The surface covered by this nanobody combined an aromatic patch, a neighbouring loop rich in nonpolar side chains, a short helix and several acidic residues. It belonged to a DUF6881 domain-containing protein from Xanthomonadaceae, and the sequence used may be just one domain. All structures and binding effects described here were computed, not measured.

Target sequence: MKYVKVKWIHDFLDEPIELYSELDDQLWEKRKIEIYADGRRDFASKAQSSGSAKLSICQLPPSAEISLDPQFIVLPLSAKSFEELWSAAVGRVAK

Starting nanobody: DVQLQASGGGSVQAGGSLRLSCVASQNLSSIFLWGWYRQVPGSQRERVALIISDKPYVAGSVEGRFTISRDNAKNSIYLQMNNLKPEDSAVYYCRAVYRGLYWGQGTQVTVSS

In silico complex, binder last:
């Protein structure tokens, strides 16, 4: 699994400002976390989702390609940090 | 080595509509990010609309008037421009992110009052 954090610089109303992705070795998104400016968090996986969040229907580009676009700032992300954010977002999988 | 071909520009009266098309040369079901940008002489290109995966976004200045969409089977995106205004006059460029950043050649949109 690969993990990527993207800060998204935009002026759209009510759209995420940070995006966290868990990717397989083929860059398919397996889990996603969306962070909004007001602190709201949404998440998506094959099994569950919140809000309007949904998994990408495309492979993500490599991180270096994303960062060529100045509206995106790509930052490193560990599996541990992703798992902590995921658990907080889904309420520790309360079922 | 993605080549992008933009088309559909032209001249129209204010209040009119145009539909721009952009086609990728490779049959790729997986282009992650598509966009439309526009530029008037002497200015930087400005973002008009994006599709990230399958979610569309439009700039506030064109919200409610412009709609971006994609057709994965045709490796294409479209920009439907309604209620056009003279300030929408510009060269419109499509853009894709796939193994790099690619720009289409521009297509001129001219809106007369």
């Amino acid at each position: 699994m690969k993990y990527v954090k993207v800060k998204w610089i935009h002026d759209f109303l009510d759209e995420p400002i940070e995006l966290y992705s868990e990717l397989d070795d083929q860059l398919w998104e397996k889990r996603k976390i969306e962070i909004y400016a007001d602190g709201r968090r949404d998440f998506a996986s094959k099994a569950q989702s919140s809000g309007s969040a949904k998994l990408s229907i495309c492979q993500l580009p490599p991180s270096a390609e994303i960062s060529l676009d100045p509206q995106f700032i790509v930052l490193p992300l560990s599996a541990k940090s992703f798992e902590e954010l995921w658990s907080a977002a889904v309420g520790r999988v309360a079922k | 080595d993605v080549q992008l071909q933009a088309s559909g520009g032209g001249s129209v009266q204010a209040g009119g509509s145009l539909r721009l098309s952009c086609v990728a040369s490779q049959n790729l079901s997986s282009i992650f990010l598509w966009g439309w940008y526009r530029q008037v002489p002497g200015s930087q290109r400005e973002r008009v609309a994006l599709i990230i995966s399958d979610k569309p976004y439009v700039a506030g200045s064109v919200e409610g008037r412009f709609t971006i969409s994609r057709d994965n089977a045709k490796n294409s995106i479209y920009l439907q421009m309604n209620n056009l205004k003279p300030e929408d006059s510009a060269v419109y460029y499509c853009r894709a992110v796939y193994r790099g950043l690619y720009w289409g050649q521009g297509t001129q949109v001219t809106v007369s009052s």

Numbering runs sequentially along each chain, not by an antibody scheme, and residues belong to the binder unless marked as the target's. At the start, Phe32 and Leu33 in CDR1 and Ile52 and Tyr57 in CDR2 supplied much of the packing. Framework Arg47 and CDR3 Arg95 formed salt bridges with target Asp11 and Asp69, respectively. Each mutant was built on the best design so far, called the baseline, and compared with it.

The Ile52→Leu + Asp54→Gly + Tyr57→Ala mutant looked like a worse binder than the starting design in the predictions. Leu52 still lay against target Trp8 and Phe72, but Gly54 gave up a salt bridge to target Lys54, and Ala57 no longer reached target Trp8. Ser53 also lost its hydrogen bonds to target Ser56 and Ile57. New contacts from Phe32 and Lys55 apparently did not compensate, though no single replacement could be blamed.

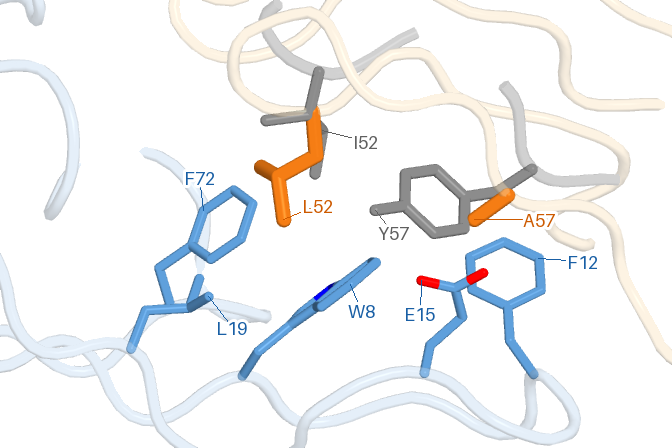
Tyr57→Ala and Ile52→Leu beside target Trp8, Phe12, Glu15 and Phe72, with old side chains gray, new ones orange and target residues blue. Each close-up shows one of several predicted models, with close polar atoms joined by dashes; only those that persist from model to model count as bonds in the text.

Ile31→Ala was best thought of as a predicted downgrade to binding. This CDR1 isoleucine had only grazed target Cys58, and the mutant could not be placed reliably, so the contacts left the loss unexplained.

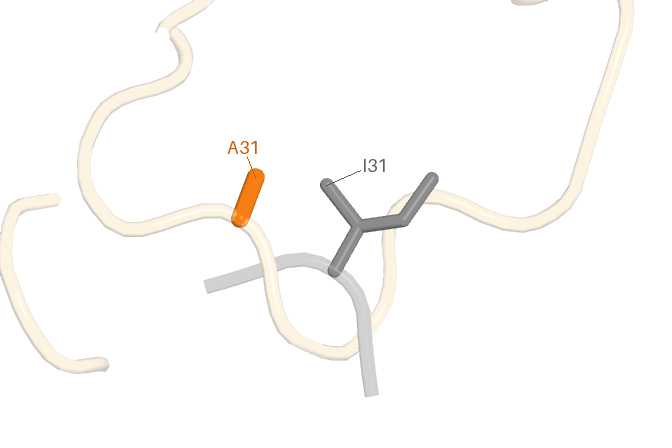
Ile31→Ala, with no target residue near enough to draw.

By the model's reckoning, Phe32→Tyr + Ile52→Met made a stronger binder, and it became the baseline. The partners stayed the same: target Leu60 and Pro61 for position 32, and target Trp8 and Phe72 for position 52. Flexible methionine may have fitted the aromatic rings better, but its effect could not be separated from the tyrosine's.

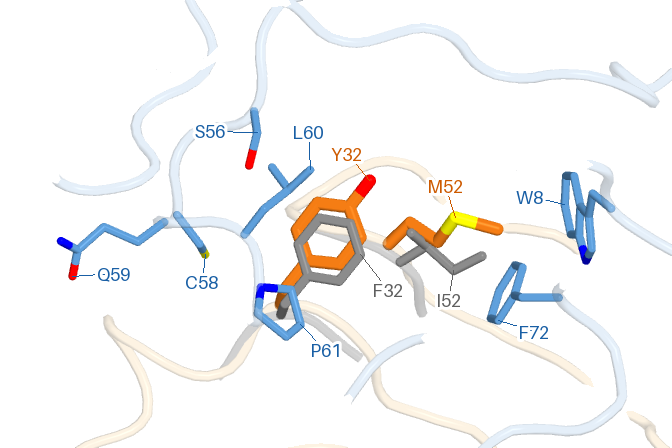
Phe32→Tyr and Ile52→Met with target Trp8, Leu60, Pro61 and Phe72.

The Ile31→Arg + Tyr32→Phe + Arg95→Lys mutant looked far worse than the baseline when modelled. Its binding position was uncertain. The replacements put at risk both Tyr32's packing and Arg95's salt bridge to target Asp69, since lysine keeps arginine's charge but not its reach or hydrogen-bonding geometry.

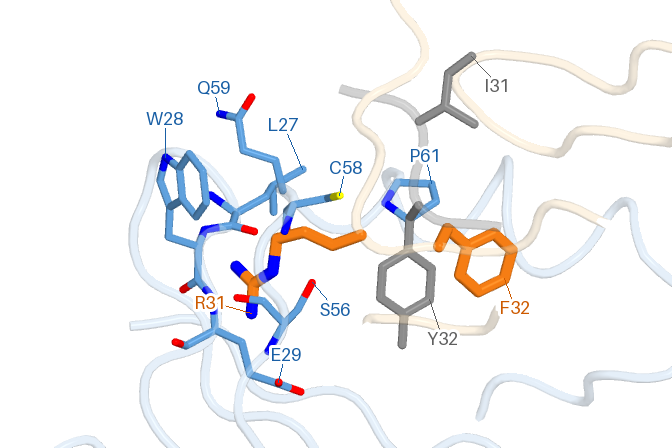
Tyr32→Phe and Ile31→Arg overlaid on the earlier design's pose, near target Trp28, Glu29, Cys58 and Pro61.

Leu33→Phe + Arg99→Gly amounted to a large predicted downgrade. Leu33 had rested on target Phe72, while Arg99 in CDR3 had lain against target Glu65 and hydrogen-bonded to it through its own backbone. With no dependable structure for the mutant, crowding by the new ring and loosening of CDR3 remained guesses.

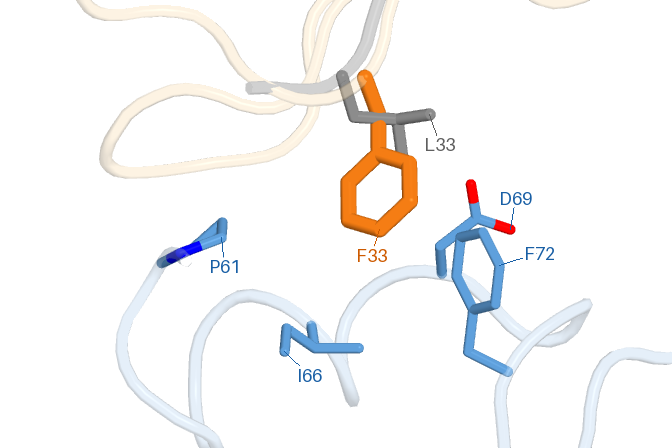
Leu33→Phe among target Pro61, Ile66, Asp69 and Phe72.

The model rated Tyr32→Leu + Ala59→Phe a much weaker binder and did not settle on a placement. The pair removed a ring from target Leu60 and Pro61 and added one where Ala59, in CDR2, had just brushed target Phe12. Either could have disturbed the fit.

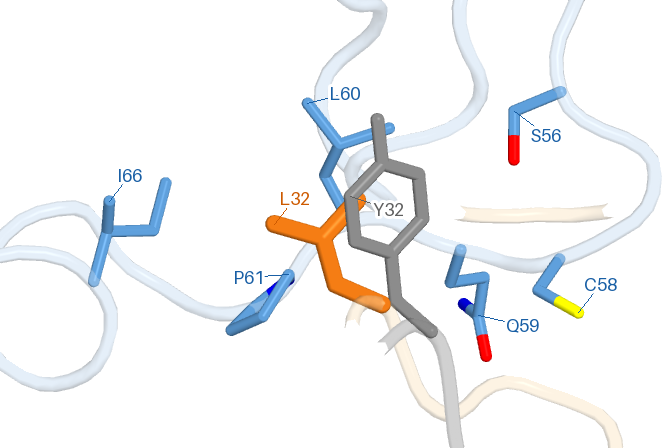
Tyr32→Leu overlaid on the earlier design's pose, near target Leu60, Pro61 and Ile66.

The Ser53→Tyr mutant looked like a far worse binder in the predictions. This CDR2 serine had hydrogen-bonded to target Ser56 and the backbone of target Ile57. A rigid ring probably could not put its hydroxyl in the same place, although no trustworthy complex emerged to show this.

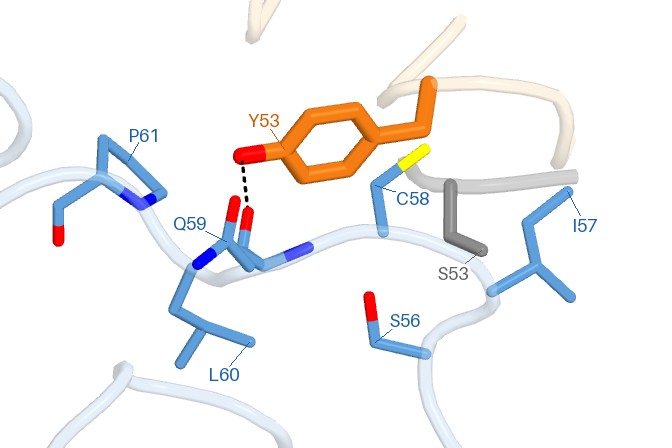
Ser53→Tyr beside the target loop from Ser56 to Pro61.

Ser53→Asp counted as a large computed downgrade, again without a reliable structure. The same hydrogen bonds were at stake. Charged aspartate cannot donate one through its side chain and is costly to bury, which may have made it a poor match for this target loop.

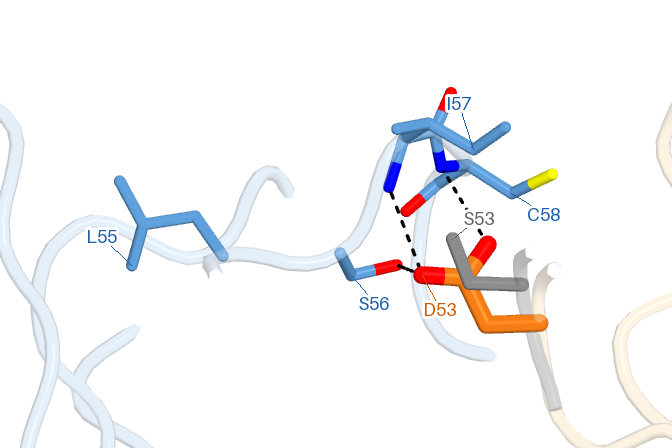
Ser53→Asp with target Leu55, Ser56, Ile57 and Cys58.

By the model's reckoning, the Tyr57→Arg mutant was a weaker binder than the baseline. Arginine kept contact with target Trp8, Phe12 and Glu15 and added a salt bridge to the last, while Lys55 switched its own bridge from target Glu34 to target Glu15. The new charge pairs were apparently worth less than the aromatic ring and the original pairing.

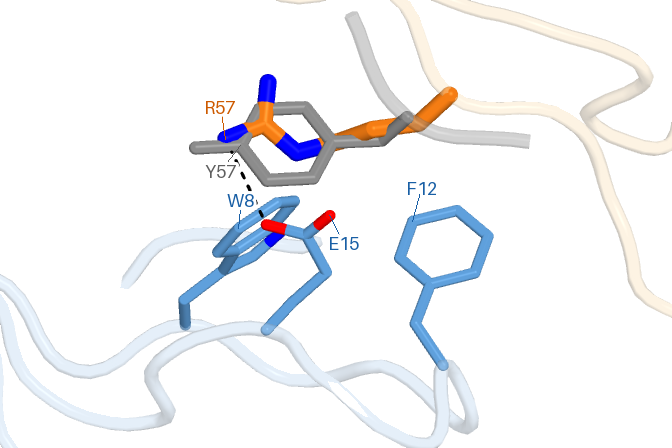
Tyr57→Arg with target Trp8, Phe12 and Glu15.

The Val58→Gly mutant looked like a better binder when modelled, and it was carried forward. Valine had scarcely reached target Phe12, whereas the glycine backbone hydrogen-bonded to target Glu15. Tyr32, Lys55 and Tyr57 gained packing against target Cys58, Ser52 and Pro16, respectively, while Leu50 and Tyr57 left target Phe12. Glycine's backbone freedom may have let CDR2 resettle.

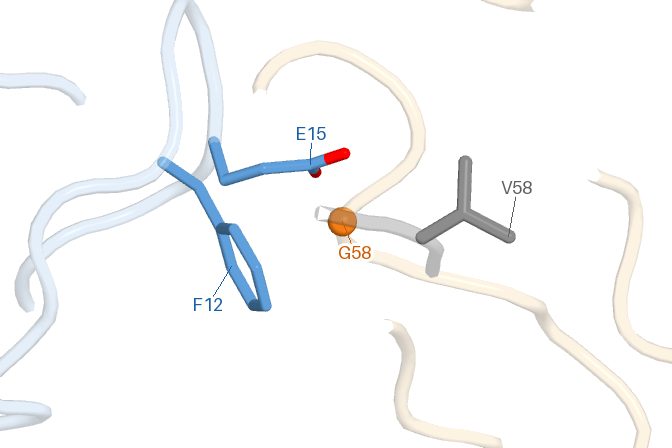
Val58→Gly near target Phe12 and Glu15.

Val97→Leu was a predicted upgrade to binding and joined the baseline. This CDR3 valine had only skimmed target Glu65 and Asp69. Leucine, one carbon longer, nestled against Glu65 in the target helix, which seemed to outweigh Leu101 losing contact with target Leu68.

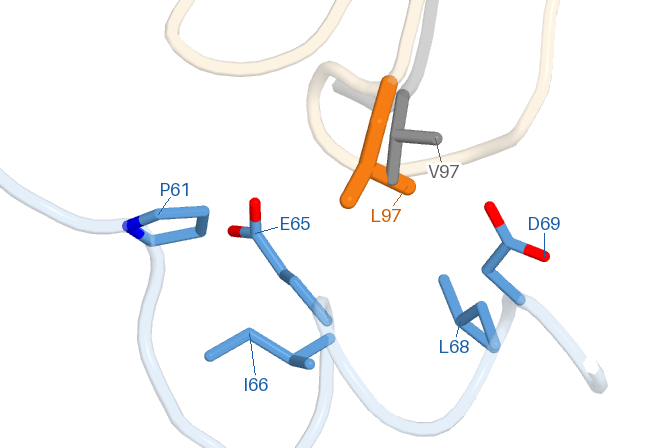
Val97→Leu beside target Glu65, Ile66, Leu68 and Asp69.

The model judged Tyr32→Arg + Gly58→His a far weaker binder. Tyr32 had covered target Cys58, Leu60 and Pro61, and Gly58 had bonded to target Glu15. A charge on that nonpolar patch or a less flexible CDR2 could have been responsible, but the mutant's placement was too uncertain to tell.

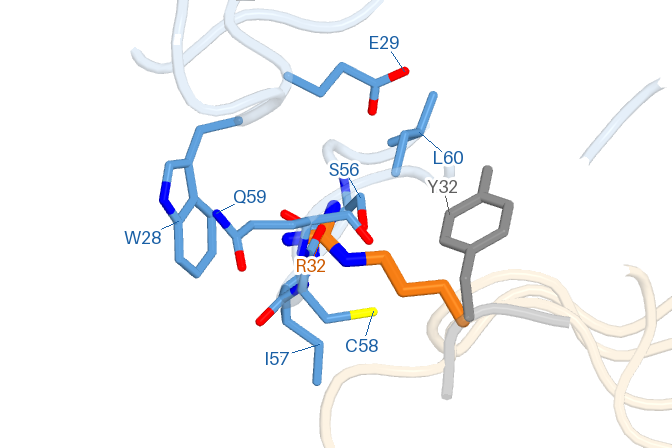
Tyr32→Arg overlaid on the earlier design's pose, near target Trp28, Glu29, Cys58 and Leu60.

The Lys55→Thr + Gly100→Leu mutant looked worse than the baseline in the predictions. Lys55 in CDR2 had made a salt bridge to target Glu34 and hydrogen bonds to target Ser52, none of which the shorter threonine kept. Position 100 in CDR3 hardly met target Leu68 either way, so losing the lysine was the likelier cause.

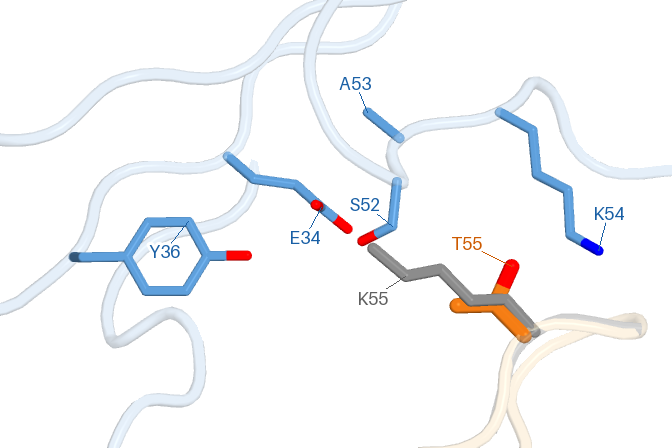
Lys55→Thr with target Glu34, Ser52 and Lys54.

Leu28→Ile + Met52→Leu was best read as neutral for predicted binding, and the baseline stood. Position 28 in CDR1 made no lasting contact with either side chain. Leu52 lost methionine's packing on target Trp8, Leu19 and Phe72, perhaps offset by Asp54 settling against target Lys54.

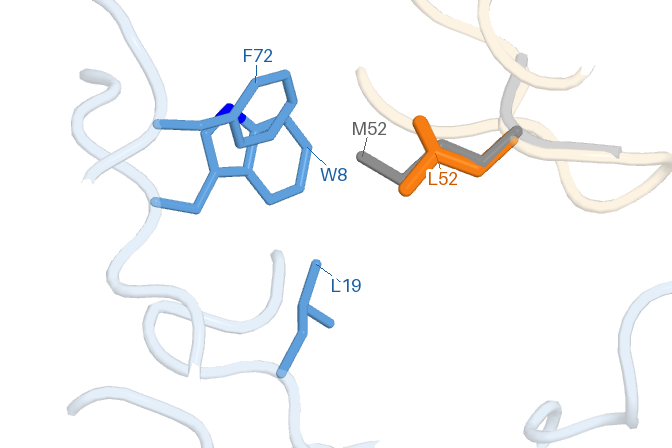
Met52→Leu with target Trp8, Leu19 and Phe72.

By the model's reckoning, the Ser30→Gly mutant was about as good a binder as the baseline, and it was not kept. This CDR1 serine had no stable partner and glycine merely brushed target Gln59, consistent with a position at the rim.

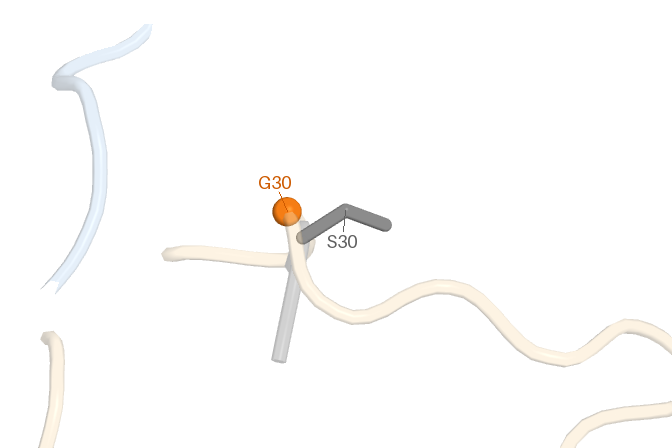
Ser30→Gly, with no target residue within drawing distance.

The Ser53→Met mutant looked like a worse binder when modelled. Methionine traded serine's hydrogen bonds for packing along target Ser56, Cys58, Gln59 and Leu60. Tyr32 shifted from target Cys58 to target Ile66 and Phe72, Leu101 regained target Leu68, and Leu97 lost target Glu65. The added packing apparently fell short of repaying the losses.

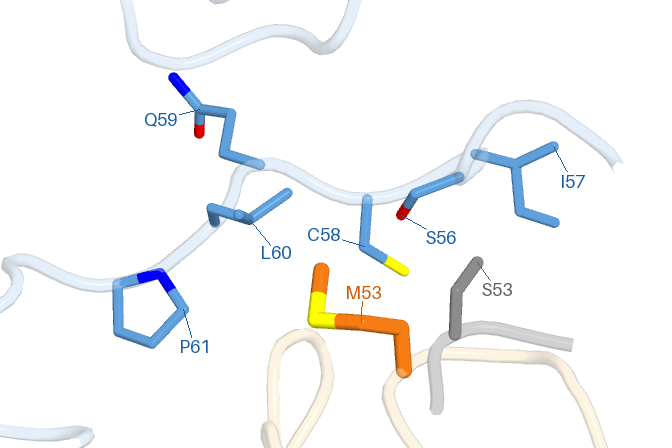
Ser53→Met beside the target loop from Ser56 to Pro61.

Ile31→Ala + Met52→Leu + Ser53→Met was a predicted upgrade, and all three replacements were kept. Ala31 made no steady contact, Leu52 rested on target Trp8 and Phe72, and Met53 spread over target Ser56, Cys58, Leu60 and Pro61. Tyr32 again reached target Ile66 and Phe72. Asp54 lost its salt bridge to target Lys54 but bonded to the backbone of target Ile57, perhaps standing in for Ser53. Ala31 and Met53 had each fared worse alone, and Leu52 had appeared only in worse or neutral mutants, so the benefit seemed to depend on the combination.

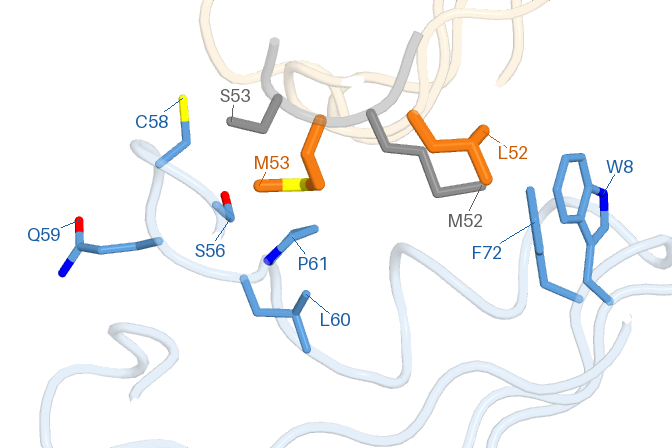
Ser53→Met and Met52→Leu with target Trp8, Ser56, Cys58, Leu60, Pro61 and Phe72.

That mutant was the best design overall, with a confidently modelled interface and far better predicted binding than the start. It carried Ile31→Ala + Phe32→Tyr + Ile52→Leu + Ser53→Met + Val58→Gly + Val97→Leu.

Final nanobody: DVQLQASGGGSVQAGGSLRLSCVASQNLSSAYLWGWYRQVPGSQRERVALILMDKPYGAGSVEGRFTISRDNAKNSIYLQMNNLKPEDSAVYYCRALYRGLYWGQGTQVTVSS

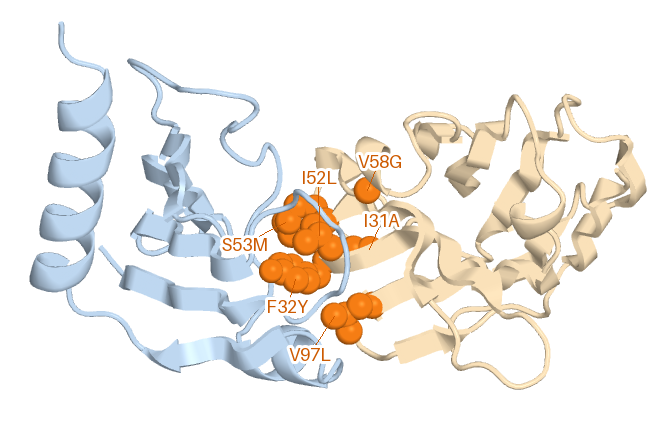
The final complex, with the target pale blue, the binder pale orange and side chains that differ from the start as orange spheres.

For this target, the predictions favored a nonpolar centre: tyrosine at binder position 32 over target Leu60 and Pro61, leucine at 33 on target Phe72, leucine or methionine at 52 and tyrosine at 57 on target Trp8, and leucine at 97 against the target helix. Around it, they favored glycine at 58 for a backbone bond to target Glu15, and the best design retained Arg47, Lys55 and Arg95 opposite target Asp11, Glu34 and Asp69. Position 53 suited a hydrogen-bonding serine, or methionine when accompanied by Ala31 and Leu52. The predictions disfavored tyrosine or aspartate at 53, arginine at 57, and combinations that removed the ring at 32 or the lysine at 55.